The target was a DUF6265 domain-containing protein, with this sequence: MEFKSIAVAAVLTLLTAPAHAGSVTELTWLTGCWVQKAMGVTLEETWLAPSGGALLGVGRTVRDADNALRNYEFMKIDSPDGVLTFTADPSGQEGASFPVKTQTADEIVFEQSGHDFPQRVVYRKGTNGLHAHIEGVIDGQTKTINFDYERCQP

We began with an 89-residue minibinder: SAKELRKLYYRVVLALPESQTEPEAMAVAAENLEKFVEEFKKTPDLQFGEELVDITEEVLENAPDKTTPAYKRLKRALEELKKEVAAAQ

Predicted complex (target, then binder):
């Protein structure tokens, strides 16, 4: 009992490792232009290289049939108080901030459990692409919307 | 409310990809789109509305069977959304 309680408490505190303050330079792999074509639309995310302690990004959705802009969203990753934080500011809506939950060399998970949807924003680098997804609980079940990005054409 | 509209938006977006191969998912997409339209009337959001028009049109255009009740229901919901989007512009 005591051994399991101590180990669980220690594991919980240590499982927030890396416990050190995150740096935006650890996310240079996110920089650049990313695109996915699906269901008659083109989704793009573009991230500026780290500067001023932040990565700045823009997402947009374009209808393929007539090249009409349908949606855009400004995004930021910075490190307030040393905690990497994703902030989305979609046009015409209230923004939301998602502090880092977990981070590895190849993946970062941002989470705001108080948000209705999404509650998590995930970026994972691949060999030649970028996987992203948003997820959260709808009607008691976790739901995920995936984005499988490629680099934009020069 | 804006929060309820966004929740309904995601319910539609989650069902639409599966509706291309699953008839039951198309019925779910239709039901959720109907609810989205009712909430859109109260709290319009042109970006959500126009995006759902685009995606739903693509799904309907590529549907393997355009004679099902689910197809017809989704198509009617889309036509109502188009009316509301036009009115909100």

Everything you will hear about these designs, structures and outcomes alike, was predicted by computation rather than measured.

Let's get to know the site, a stretch of target strands and loops that met two binder helices. Helix 1 lay against the target's hydrophobic F117 and I145, with salt bridges to its D116 and D139. Helix 3 ran from the target's N71, past R70 and R63, to a loop carrying M39 and G40. Each round mutated the best binder so far, which I'll call the parent.

## Round 1: I55T

In helix 3 of the binder, I55 rested against the target's M39. The predicted grip of the I55T variant neither tightened nor loosened. The smaller, more polar threonine only grazed M39, so the isoleucine's packing apparently contributed little in this setting. The starting design remained the parent.

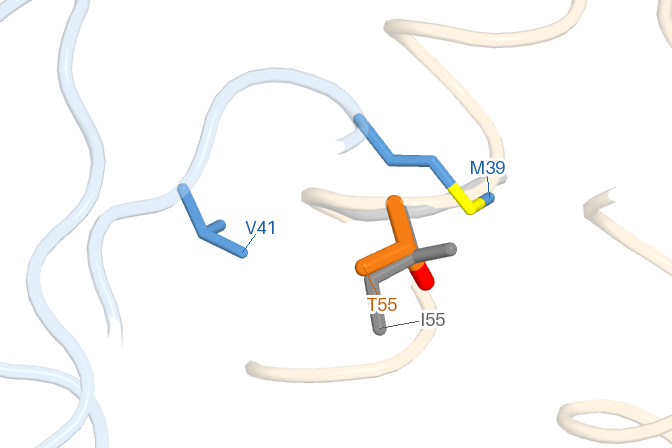
Here is I55T, with the old side chain in gray, the new one in orange, and the target's M39 and V41 in blue. Dashes in these pictures mark polar contacts in a single prediction; only those that persist from model to model count as bonds in the text.

## Round 2: D45A

D45 sat in a binder loop and had no lasting contact with the target. With D45A, the binder was predicted to bind no differently. Alanine found no partner either, and although the binder's R6 gained a hydrogen bond to the target's Q93, it brought no evident benefit. The mutation was not kept.

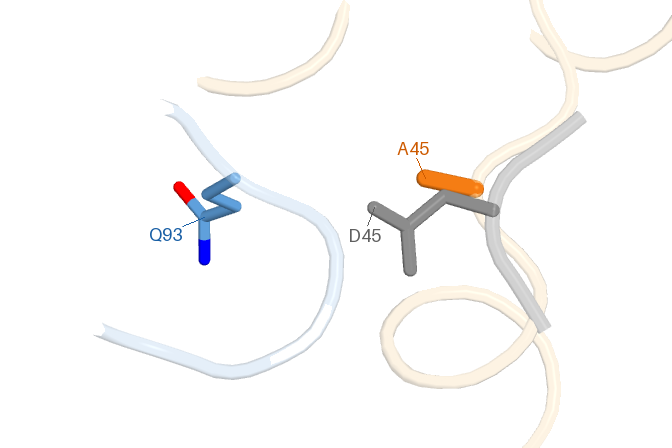
D45A is shown with the target's Q93.

## Round 3: Y10F/D45G

This round paired glycine at that loop position with phenylalanine in helix 1, where Y10 lay against the target's F117 and I145. Relative to the parent, Y10F/D45G did not alter the modelled association.

F10 held both contacts, suggesting that the ring could do the job without its hydroxyl. Elsewhere, the binder's R6 hydrogen-bonded to the target's Q93, and its Q47 settled against the target's S91. Neither mutation went forward.

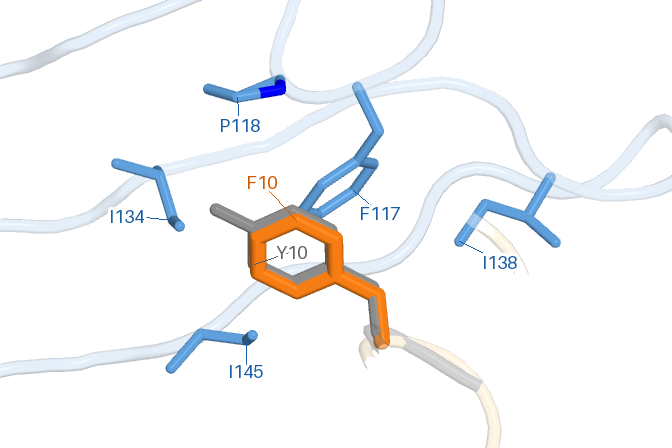
Y10F appears among the target's F117, P118, I134, I138 and I145.

## Round 4: E50Q

E50, in helix 3, formed a salt bridge with the target's R70, and E50Q removed its charge while keeping its size. The variant's computed grip was no tighter or looser than before.

Q50 still leaned on R70. Meanwhile the binder's E57 gained a salt bridge to the target's R63, and its Q47 met the target's S91. Either the original bridge was dispensable or these contacts made up for it. The parent stayed.

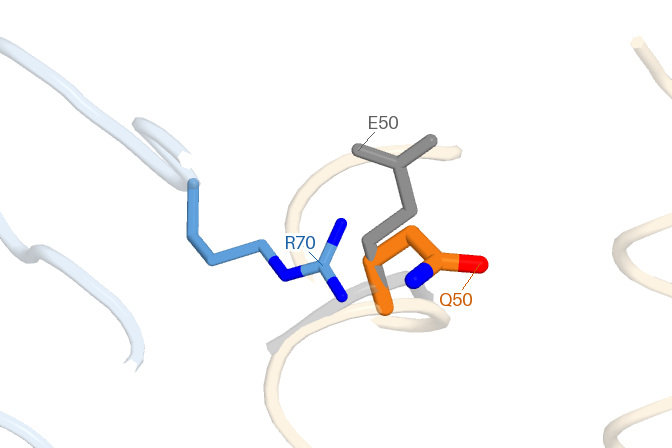
E50Q is drawn beside the target's R70.

## Round 5: E50S/D54I

Now two acids in helix 3 were replaced together. E50 had paired with the target's R70, while D54 had packed against both R63 and R70 and formed salt bridges with each. The predicted grip of the E50S/D54I variant loosened.

The binder could not be placed reliably, so I have no new contacts to describe. Removing negative charge opposite two arginines was a plausible cause, though this round could not separate the mutations. Both were dropped.

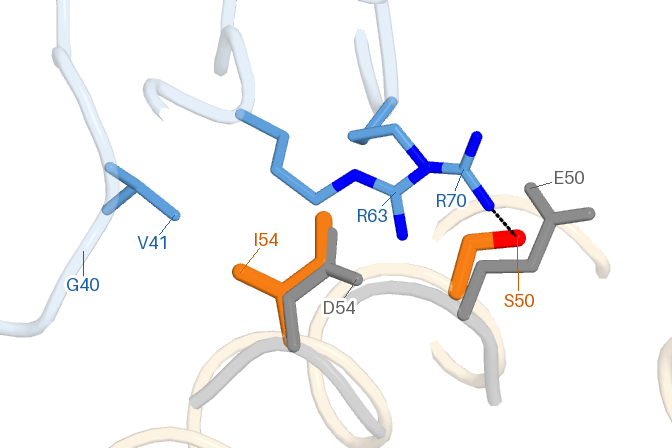
E50S and D54I are shown with the target's G40, V41, R63 and R70.

## Round 6: D54L

Here D54, the partner of the target's R63 and R70, changed alone. D54L was predicted to make the binder bind worse, and it was discarded. Again there was no trustworthy bound arrangement. Leucine cannot form salt bridges, and keeping the binder's E50 was apparently not enough to satisfy the two arginines.

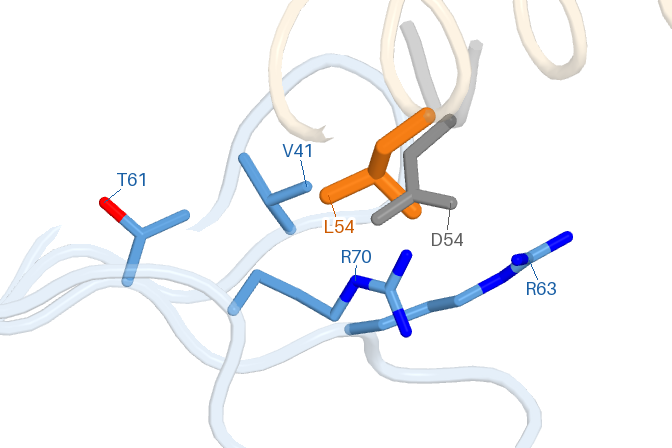
D54L appears with the target's V41, T61, R63 and R70.

## Round 7: Y10F/E58R

Y10F returned, opposite the target's F117 and I145, along with a charge reversal at E58, which lay in helix 3 against the target's M39 and G40. The Y10F/E58R variant's predicted grip was far looser than before, and the parent stood.

No dependable structure of the complex emerged. Because Y10F had been tolerated in round 3, suspicion fell on E58R, although it was never tested alone. A positive charge one turn from the binder's D54 may have been repelled by the target's arginines.

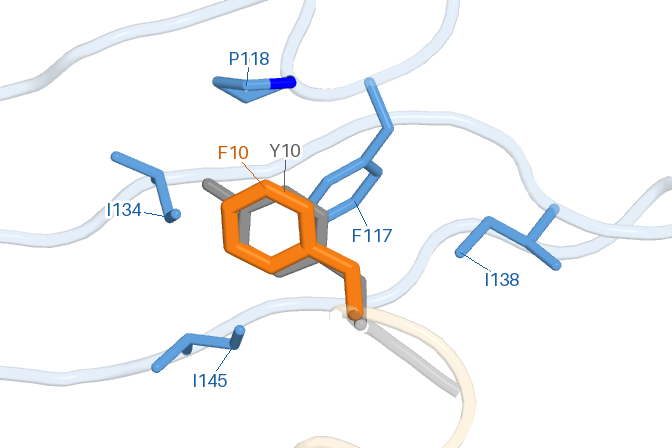
The Y10F mutation is drawn with target residues including F117, I138 and I145.

## Round 8: D54Y

What about an aromatic ring in place of D54 and its bridges to the target's R63 and R70? Relative to the parent, D54Y weakened the computed association, and it was set aside.

The binding geometry was once more uncertain. Isoleucine, leucine and tyrosine all lack aspartate's charge and all are bulkier, so the simplest reading was that this position suited a small acid.

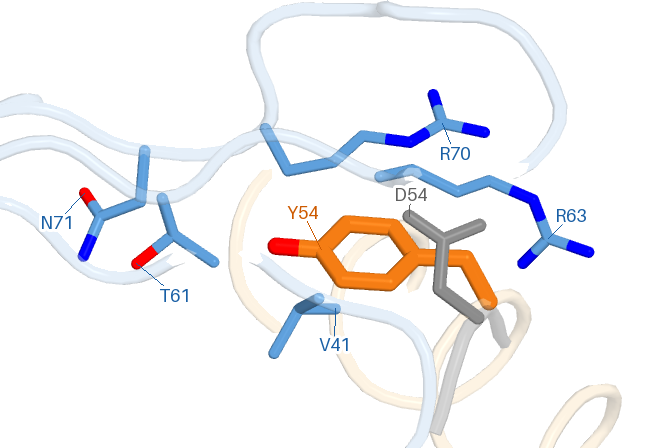
D54Y is shown with the target's V41, T61, R63, R70 and N71.

## Round 9: E58W

E58W put tryptophan where glutamate had rested on the target's M39 and G40. The variant's predicted grip tightened, and it became the parent.

W58 touched the same two residues, while the binder's R6 lost its hydrogen bond to the backbone of the target's F117. A broad, flat ring probably covered methionine and the exposed backbone at glycine better than a flexible, charged side chain could.

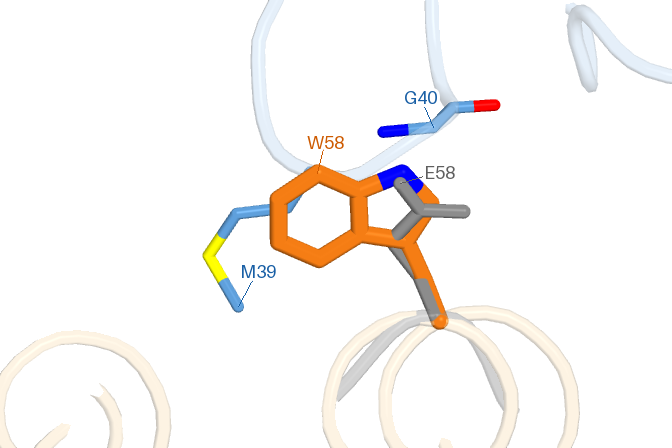
E58W appears beside the target's M39 and G40.

## Round 10: R11H/V59F

R11, in helix 1, made a salt bridge with the target's D139, and V59, in helix 3, just brushed the target's M39. With R11H/V59F, the binder was expected to bind worse, so neither mutation stayed.

H11 hydrogen-bonded to D139 and touched the target's I138, and F59 pressed on M39. But the binder's P17 and I55 both lost M39, and its Y10 lost a contact with the target's I134. Perhaps the bulky phenylalanine displaced its neighbours, though the histidine may have shared the blame.

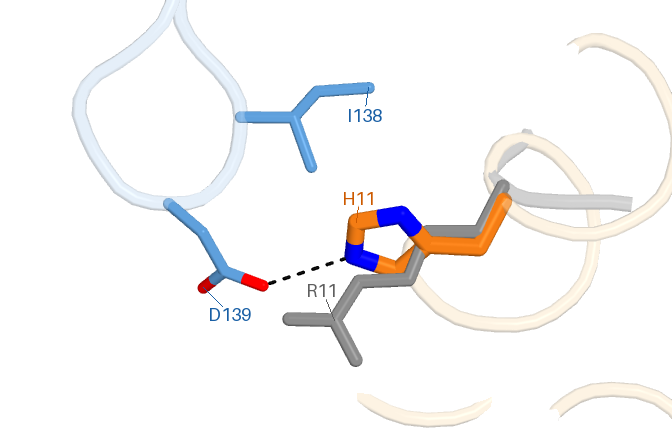
R11H is drawn with the target's I138 and D139.

## Round 11: E50L/W58L

Two leucines went into helix 3, replacing E50, which lay along the target's R70 in a salt bridge, and W58, which covered the target's M39 and G40. The E50L/W58L variant's modelled grip was looser than before, and the parent was retained.

L50 touched R70 without pairing charges. L58 reached M39 but not G40, and the binder's P17 and I55 came away from M39. Since E50Q had been tolerated, losing the tryptophan seemed the likelier cause, though it was not isolated.

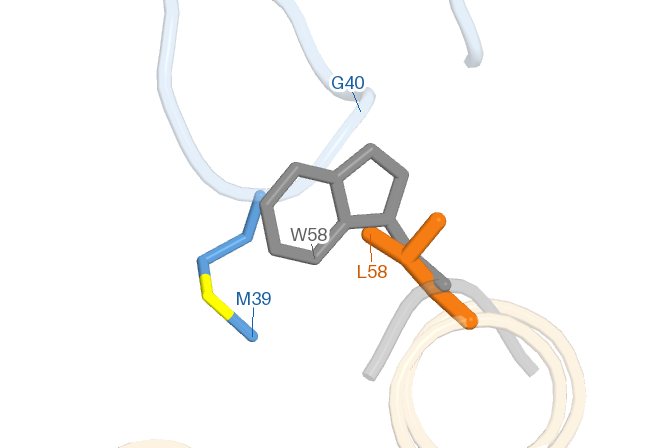
W58L is shown beside the target's M39 and G40.

## Round 12: V28E/I55L

V28, in helix 2, made no consistent contact with the target, while I55 sat against the target's M39. Relative to the parent, V28E/I55L strengthened the predicted association, and both mutations were carried forward with E58W.

The contacts did not explain why. E28 had no regular partner on the target, L55 only skimmed M39, and the binder's E50 lost its packing against the target's R70. I can't credit either mutation alone.

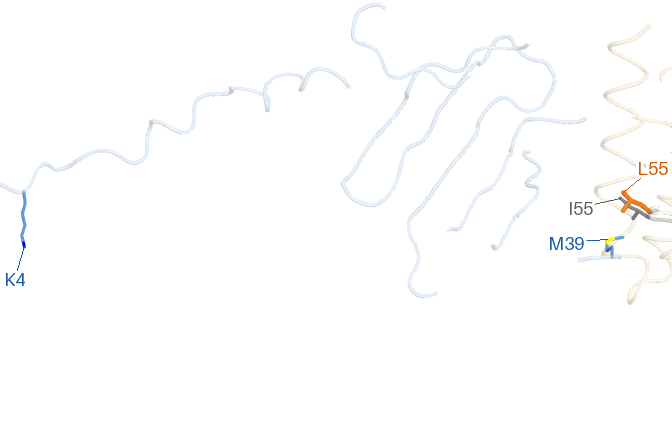
I55L appears with the target's K4 and M39.

## Round 13: Y10M/E51V

Y10 was still nestled against the target's F117 and I145, while E51, in helix 3, now had only a glancing contact with the target's N71. The predicted grip of the Y10M/E51V variant loosened greatly, and the pair was rejected.

M10 kept F117 but lost I145. V51 packed against the target's R70, as did the binder's E50 and D54, with E50 adding a backbone hydrogen bond. The binder's K7 lost a salt bridge to the target's D139, and its Q47 slipped off N71. Removing the ring may have unseated helix 1, but losing the acid at position 51 could also have mattered.

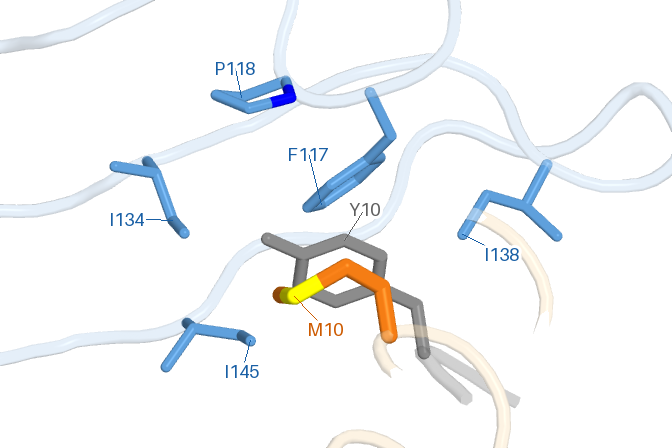
Y10M is drawn among the target's F117, P118, I134, I138 and I145.

## Round 14: Q47E/A63I

Q47, in helix 3, touched the target's N71, and A63 sat in a binder loop without a stable target contact. Q47E/A63I was computed to make the binder bind worse, leaving the parent unchanged.

E47 still touched N71 and I63 gained no partner, so the contacts offered no explanation. The cost might have come from a new charge at the interface or from a bulkier loop.

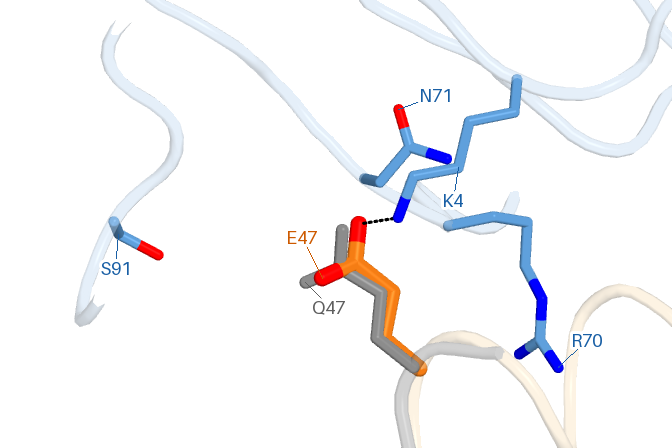
Q47E is shown with the target's K4, R70, N71 and S91.

## Round 15: R11L/L14I

Both mutations fell in helix 1, where R11 bridged to the target's D139 and L14 lay on its K143 and I145. The R11L/L14I variant's predicted grip was tighter than before, and both were kept.

L11 traded the salt bridge for packing against the target's I138, and I14 retained K143 and I145. The binder's R6 regained its hydrogen bond to the backbone of the target's F117, while its Q47 packed against the target's S91 and hydrogen-bonded to that backbone. A better hydrophobic fit along helix 1 was a reasonable inference, with the credit belonging to the pair.

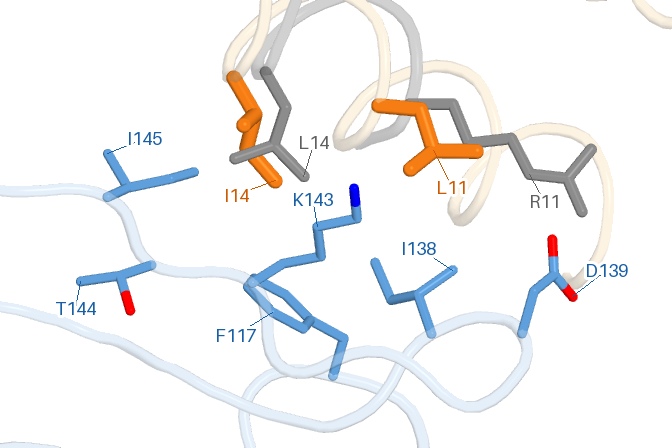
R11L and L14I appear with the target's F117, I138, D139, K143, T144 and I145.

## What the predictions favored

The best design carried R11L/L14I/V28E/I55L/E58W and was predicted to bind far better than the start, with a confidently modelled interface. Here is its sequence: SAKELRKLYYLVVIALPESQTEPEAMAEAAENLEKFVEEFKKTPDLQFGEELVDLTEWVLENAPDKTTPAYKRLKRALEELKKEVAAAQ

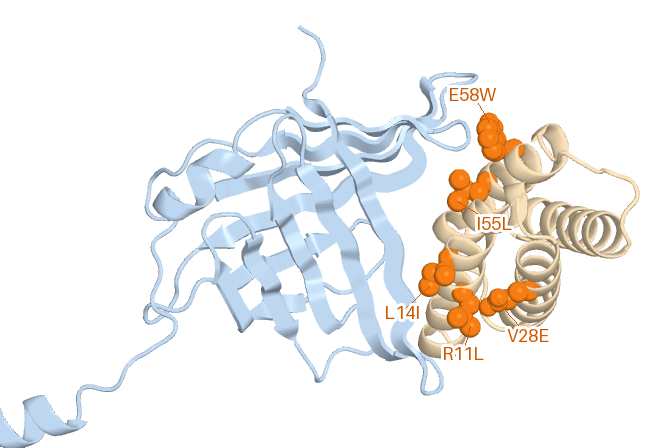
In the whole final complex, the target is pale blue and the binder pale orange, with side chains that differ from the start as orange spheres.

So what did this target want? On binder helix 1, the predictions favored an aromatic ring at position 10, spanning the target's F117 and I145, with aliphatic side chains at 11 and 14 against its I138, K143 and I145. Beside these, the binder's R6 and K7, never themselves varied, paired with the target's D116 and D139.

On helix 3, they favored aspartate at 54, facing the target's R63 and R70, and tryptophan at 58, over its M39 and G40. The binder's L55 ended up against the target's M39 and V41, and its polar Q47 and E51 hydrogen-bonded to the target's S91 and N71, respectively. Binder positions 45 and 50 had some latitude, the latter accepting glutamine.

The clearest thing to avoid was a bulky, uncharged residue at binder position 54. With less certainty, because the mutations came in pairs, the predictions also argued against arginine or leucine at 58, crowding at 59, and giving up the ring at 10.